# Reading the interface of a minibinder for an NFACT domain

The starting design is a 63-residue minibinder that lays a strand along the loops and strands of an archaeal NFACT RNA-binding domain-containing protein.

Target: MVNNFRKFTLDTGKDILAGKDANSNDGLVAQSKPKDVLLHTLAPGSPFVNVGENPEKGELKEAAIFCASKSQAWRDVKKDVVVNWFYKKDTTKGKKDKPGLWHTKHEGKIVVKKDEIIRLIDSQSQ

Starting design: MIKILKSKIKDNILYVEFKFYDKPHEAKIDFSGEKPQVQLSPGVLYGNKDDFVDEIEELVKKR

Co-folded model of the target and the binder:
């Protein structure tokens, strides 16, 4: 099976991975280690993003901005996006759950401002 | 599996209370603009907005 993940390099040089669709999202979460930190927008229509274990606060924020930038919420409305972060170990997916649908027991959230998303997008088109 | 507990429509917004993995959740689906806008309580990570809206509407109609 070929997993076609997005890769993004944080300012610290750390590479993070993101899904492109429901199947690659499932593959990403499934291959994650129990203590890996994952991100997903609060609204439906988001990639899962894996920022790895013990991200620095700035790394987590940067991953959240990236996650928001690839979300349906951003594409559709162009406003602030709430992004959740959680551990792989706290996620659940049953055999009957649709591709891309997961539950998490515990999470934190980050409000990503519209201007932060715009700045990321502009920096990628230099 | 998503199980609808309550639903109501007010001012083009569908308000839904549901259970998923035995946890209560809420969604608001605002149909007033060009595209539906979804607010969803934490813990439900759903991969596609249109599919979510379609599933919720179908489940609400079947009650």
């Amino acid at each position: 099976m070929v997993n076609n993940f997005r890769k993004f390099t944080l300012d610290t040089g750390k590479d993070i991975l993101a899904g492109k669709d429901a199947n690659s999202n499932d593959g990403l979460v499934a291959q994650s280690k129990p203590k890996d930190v994952l991100l997903h927008t609060l609204a439906p229509g988001s990639p899962f993003v894996n920022v790895g274990e013990n991200p620095e606060k700035g790394e987590l924020k940067e991953a959240a901005i990236f996650c928001a930038s690839k979300s349906q919420a951003w594409r559709d409305v162009k406003k602030d996006v709430v992004v959740n972060w959680f551990y792989k170990k706290d996620t659940t997916k049953g055999k009957k759950d649709k591709p891309g649908l997961w539950h998490t027991k515990h999470e934190g959230k980050i409000v990503v401002k519209k201007d932060e998303i715009i700045r990321l997008i502009d920096s990628q088109s230099q | 599996m998503i199980k609808i507990l309550k639903s109501k429509i007010k001012d083009n917004i569908l308000y839904v209370e549901f259970k998923f993995y035995d946890k209560p959740h809420e969604a608001k689906i605002d149909f007033s603009g060009e595209k539906p806008q979804v607010q969803l309580s934490p813990g439900v990570l759903y991969g596609n907005k249109d599919d979510f809206v379609d599933e919720i509407e179908e489940l609400v109609k079947k009650r």

Binder residues G43 to G47 form backbone hydrogen bonds with the target, and L45 sits among the target's H40, F48, F86, W102 and T104. Binder V38, L40, Y46, K49 and F52 gather around target P44, while binder F20 and Y21 lie against target D97 and H103. Salt bridges join binder K35 and K49 to target D76, and binder E55 to target K98.

All structures and binding outcomes here are computed, not measured. Each mutant carries a substitution in the binder and is compared with the working design, the best one so far.

## 1. L45V

Q: What does L45V do to predicted binding?

A: Nothing notable, so L45 stays. Valine keeps the strand's backbone hydrogen bond to target W102 and still touches H40, F48 and F86, but no longer packs against W102 or T104. The site apparently need not be filled completely.

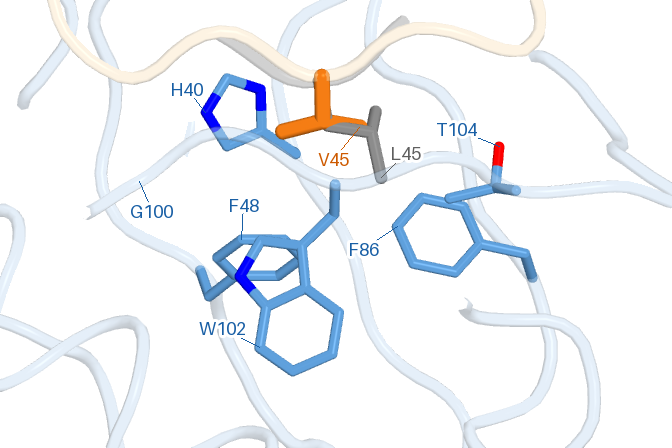
L45V beside target H40, F48, F86, W102 and T104, with the old side chain gray, the new one orange and target residues blue. Here and below, any dashes link polar atoms that lie close in one sampled model; the text follows the consensus of the predictions, so the two can differ.

## 2. Q37R

Q: Does Q37R damage binding in the model?

A: It doesn't; predicted binding is stable, and Q37 is retained. This strand glutamine only grazes target D76 and V77. Arginine brings a positive charge near target K79, also positive, but the position seems too peripheral for that to matter.

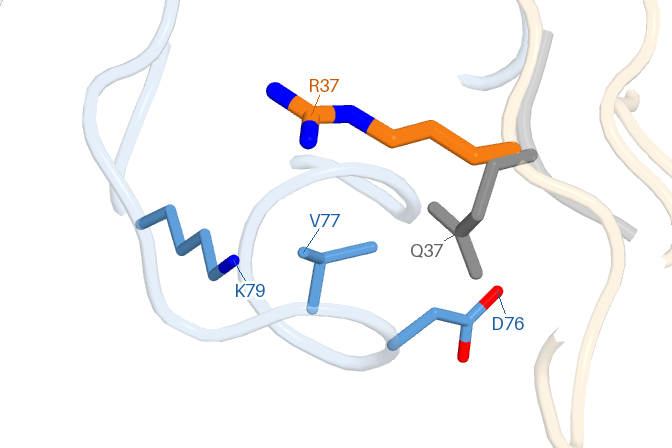
Q37R with target D76, V77 and K79.

## 3. V38F

Q: Is predicted binding diminished in the V38F mutant?

A: No, it is about the same, and V38 remains. Both side chains reach from the strand to target P44. Binder M1, F20 and K23 pick up contacts, while Y46 leaves target P44 and E55 loses its salt bridge to target K98. These changes may offset one another.

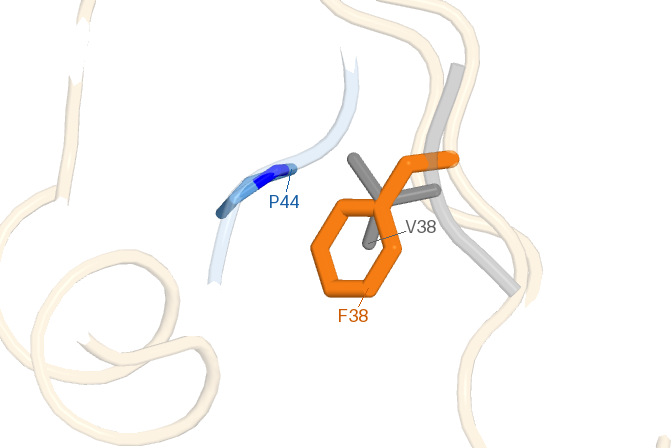
V38F with target P44.

## 4. L45F

Q: Should L45F be considered a downgrade from the working design?

A: Yes, a predicted downgrade, so leucine stays. Phenylalanine keeps the backbone bond to target W102 but trades packing on that residue for contact with N84, and binder Y46 slips off target P44. The rigid ring may be too bulky to sit as leucine does.

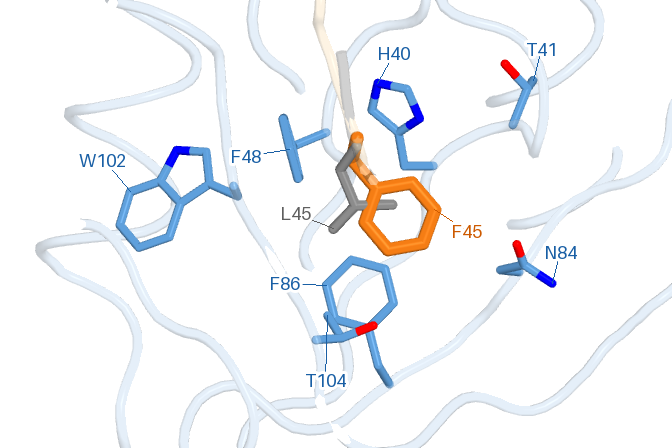
L45F with target H40, F48, N84, F86, W102 and T104.

## 5. F52I

Q: Is there any predicted binding penalty from F52I?

A: Yes, a large one, and F52 is kept. Isoleucine still reaches from the helix to target P44, though binder Y46 loses P44 and E55 loses its salt bridge. V38F tolerates those same losses, so they do not explain the drop. Phenylalanine's particular shape may suit the proline or support the binder's fold.

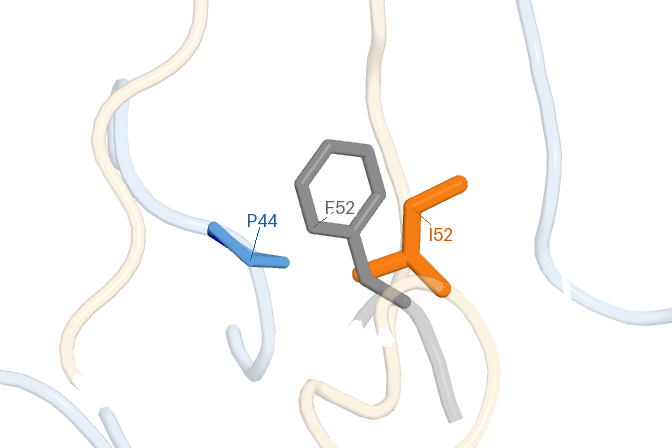
F52I with target P44.

## 6. P24T

Q: Suppose P24T were present. Would the model make this a poorer binder?

A: No, a better one, and T24 joins the working design. Neither residue at this strand position has a lasting target contact. However, neighboring binder K23 now packs against target K105 and hydrogen bonds to its backbone. Replacing proline, which constrains the chain, may let the strand settle into a better position.

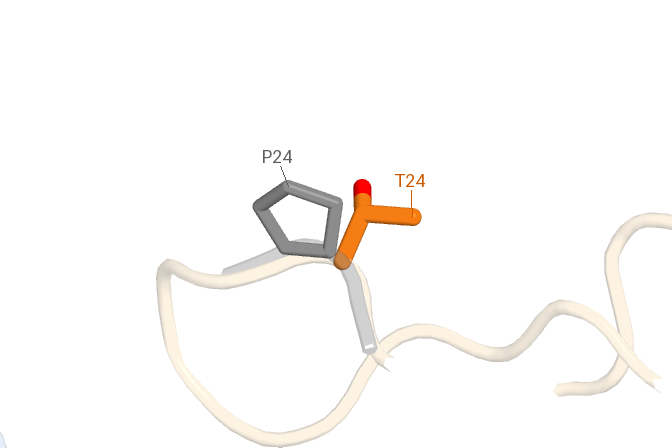
P24T, with no target residue near enough to be drawn.

## 7. F20I

Q: What does F20I do to predicted binding?

A: It weakens it greatly, so F20 stays. From its strand, phenylalanine spans target D97, L101 and H103, whereas isoleucine reaches only H103. Binder Y21, K23 and L45 also lose packing on target T92, K105 and W102, respectively. The broad ring probably helps seat this whole patch.

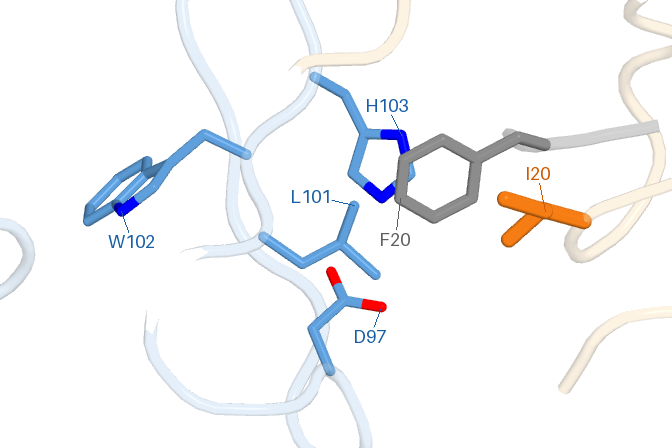
F20I with target D97, L101, W102 and H103.

## 8. F52Y

Q: Does F52Y damage binding in the model?

A: It does; predicted binding suffers badly, and the substitution is dropped. Phenylalanine rests against target P44, but the tyrosine mutant cannot be placed with confidence, so its contacts cannot explain the result. Tyrosine adds only a hydroxyl, which suggests that being aromatic is not enough here.

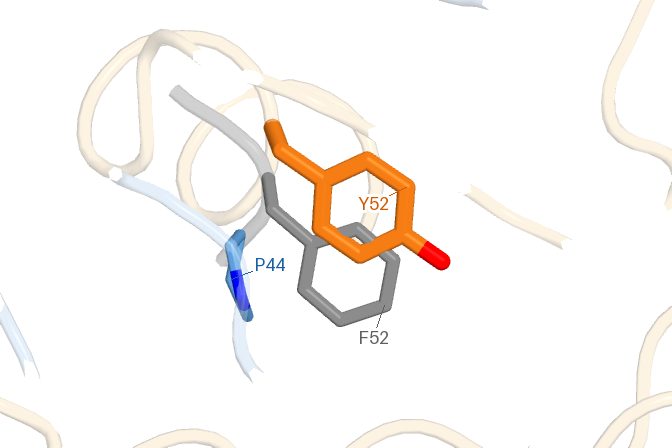
F52Y with target P44.

## 9. L45F

Q: With T24 in place, is predicted binding diminished in the L45F mutant?

A: Yes, sharply, and L45 remains. The ring again touches target N84 at the expense of packing on W102, and binder Y46 again leaves target P44. The contacts do not reveal why the penalty is larger this time.

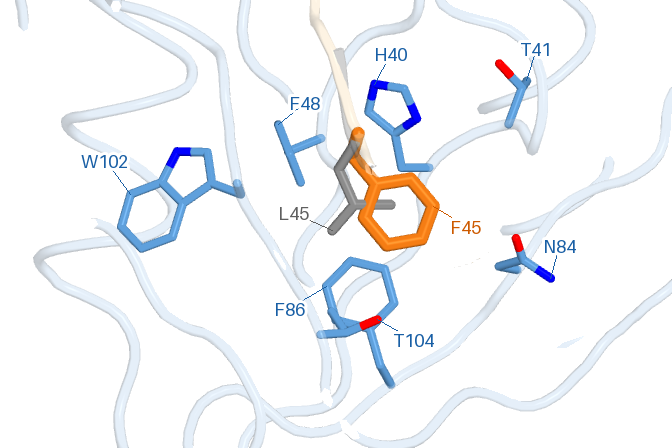
L45F with target H40, F48, N84, F86, W102 and T104.

## 10. G47S

Q: Should G47S be considered a downgrade from the working design?

A: No, it is a predicted upgrade, and S47 is carried forward with T24. The loop glycine offers only a backbone hydrogen bond to target G100. Serine keeps it, packs against target A22 and G100, and adds hydrogen bonds to N25 and the backbones of target S46 and G100. Binder Y46 also gains a backbone bond to target H40. A small hydroxyl side chain seems well matched to this polar niche.

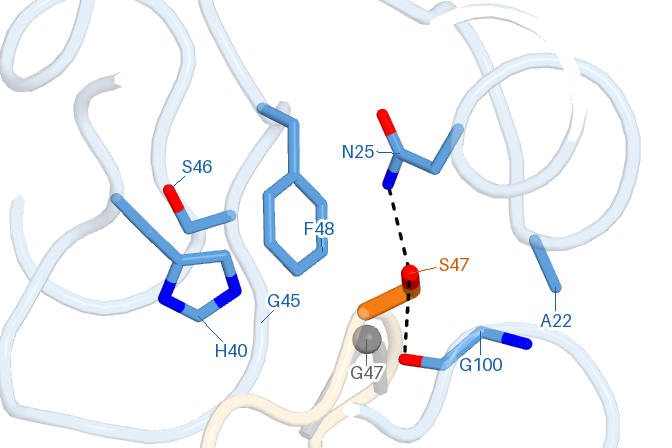
G47S with target A22, N25, H40, S46 and G100.

## 11. L45M

Q: Is there any predicted binding penalty from L45M?

A: None, and no bonus either, so L45 stays. Methionine preserves leucine's contacts and also touches target H103. Its flexible chain can presumably adapt to the site in a way that a ring cannot.

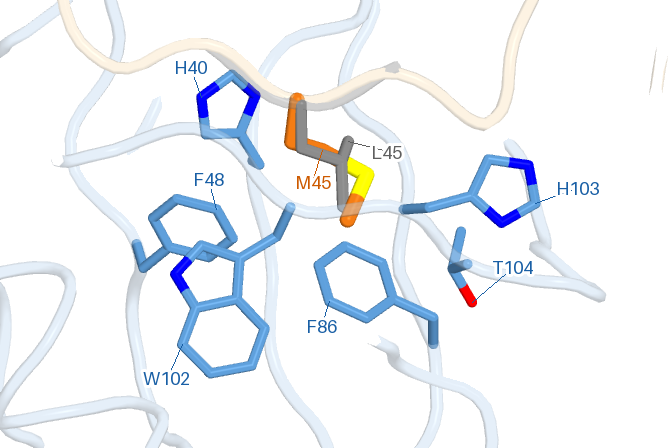
L45M with target H40, F48, F86, W102, H103 and T104.

## 12. S47R

Q: Suppose S47R were present. Would the model make this a poorer binder?

A: Yes, a poorer one, and S47 is retained. Arginine spreads across target D21, A22, N25, S46, P47 and G100 and hydrogen bonds to the backbone of target K20. It gives up serine's side-chain bonds to N25 and G100, and binder Y46 loses target P44. A close polar fit appears to matter more than reach.

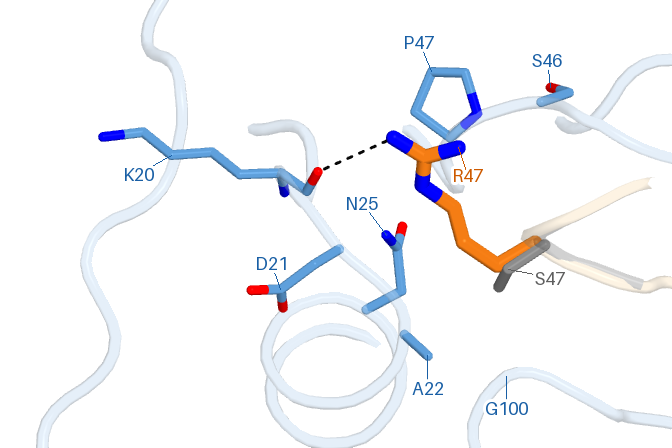
S47R with target K20, D21, A22, N25, S46, P47 and G100.

## 13. L45N

Q: What does L45N do to predicted binding?

A: It holds steady, and the working design keeps leucine. Asparagine packs only on target H40 and F48, but its amide adds hydrogen bonds to T104 and the W102 backbone. These may make up for the lost packing, so the site does not seem to demand a hydrophobic residue.

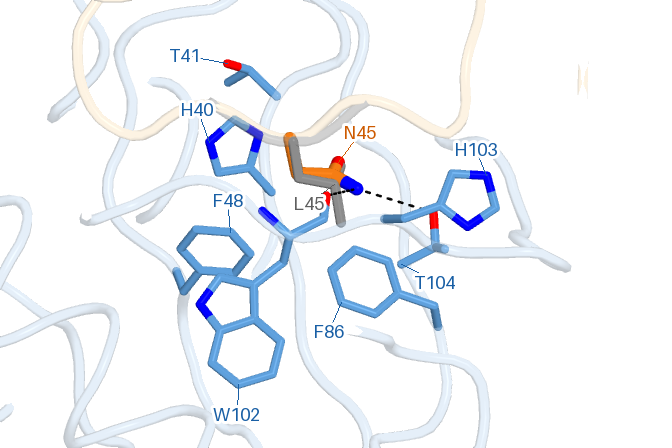
L45N with target H40, F48, F86, W102 and T104.

## 14. F20R

Q: Does F20R damage binding in the model?

A: It does; predicted binding falls, so F20 stays. Phenylalanine by now covers target D97, L101, W102 and H103. Arginine forms a salt bridge with D97 but packs only on H103, while binder Y21 loses target T92 and L45 loses packing on W102 and T104. The charge pair evidently cannot replace the ring's broad contact.

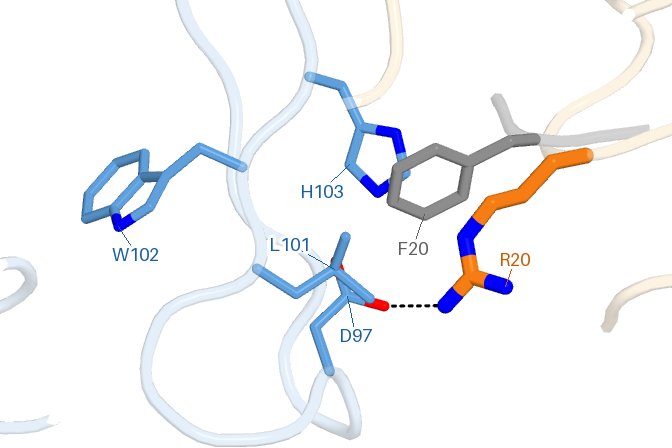
F20R with target D97, L101, W102 and H103.

## 15. L45F

Q: With both T24 and S47 present, is predicted binding diminished in the L45F mutant?

A: Yes, diminished, and leucine is kept. Phenylalanine once more exchanges packing on target W102 for N84. Binder K23 gains a hydrogen bond to the backbone of target T104, but L40 loses target P44. The penalty across different backgrounds points to a poor fit of the ring itself.

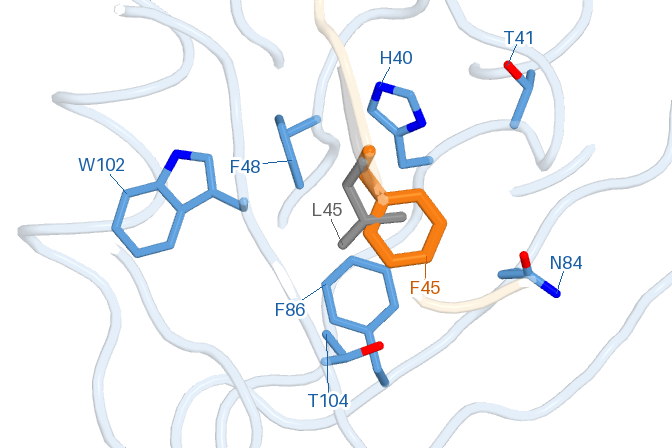
L45F with target H40, F48, N84, F86, W102 and T104.

## 16. Y46S

Q: Should Y46S be considered a downgrade from the working design?

A: No, it is a predicted upgrade, and serine is adopted. This strand position loses tyrosine's packing on target L101, and binder L40 leaves target P44. Serine still touches P44, keeps the backbone bonds to target H40 and G45, and adds one to the target's own S46. A smaller side chain may let the backbones pair more closely.

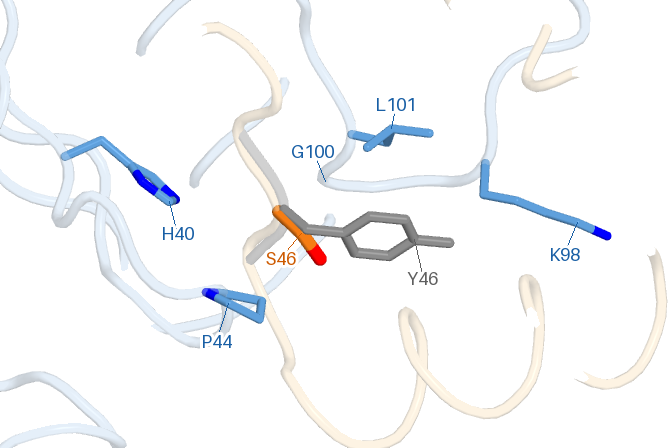
Y46S with target H40, P44 and L101.

## The best design

The best design carries P24T+Y46S+G47S. It is predicted to bind far better than the starting design, and its interface is modelled with confidence.

Final design: MIKILKSKIKDNILYVEFKFYDKTHEAKIDFSGEKPQVQLSPGVLSSNKDDFVDEIEELVKKR

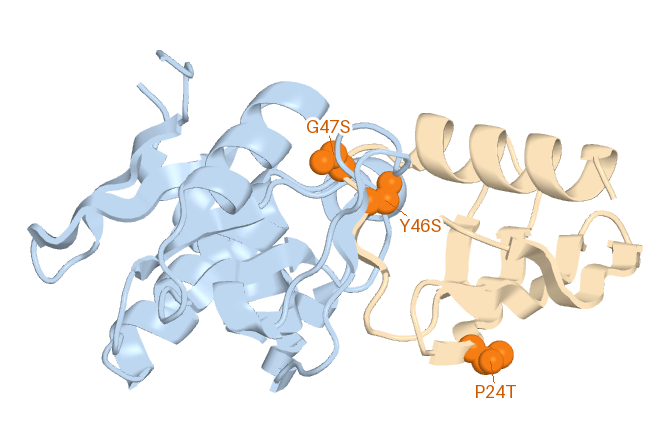
The final complex, with the target pale blue, the binder pale orange and the side chains that differ from the start as orange spheres.

## What this target wants

The predictions favor a binder whose residues 43 to 47 hydrogen bond along the target's backbone, flanked by phenylalanines at 20 and 52. F20 covers target D97 and L101 to H103, and both isoleucine and arginine fall short there. F52 meets target P44, and neither isoleucine nor tyrosine comes close to replacing it. Binder Y21, K35 and K49 keep their polar links to target D97 and D76, though no mutant tests them.

Along the paired segment, the predictions favor modest side chains. Serine suits position 46, and at 47 it reaches target N25 and G100, where arginine fares worse. Position 45 accepts leucine, valine, methionine or asparagine, but phenylalanine is best avoided. Away from direct contact, threonine is preferred to proline at 24, probably through its effect on binder K23. The substitutions tried at 37 and 38 make little predicted difference.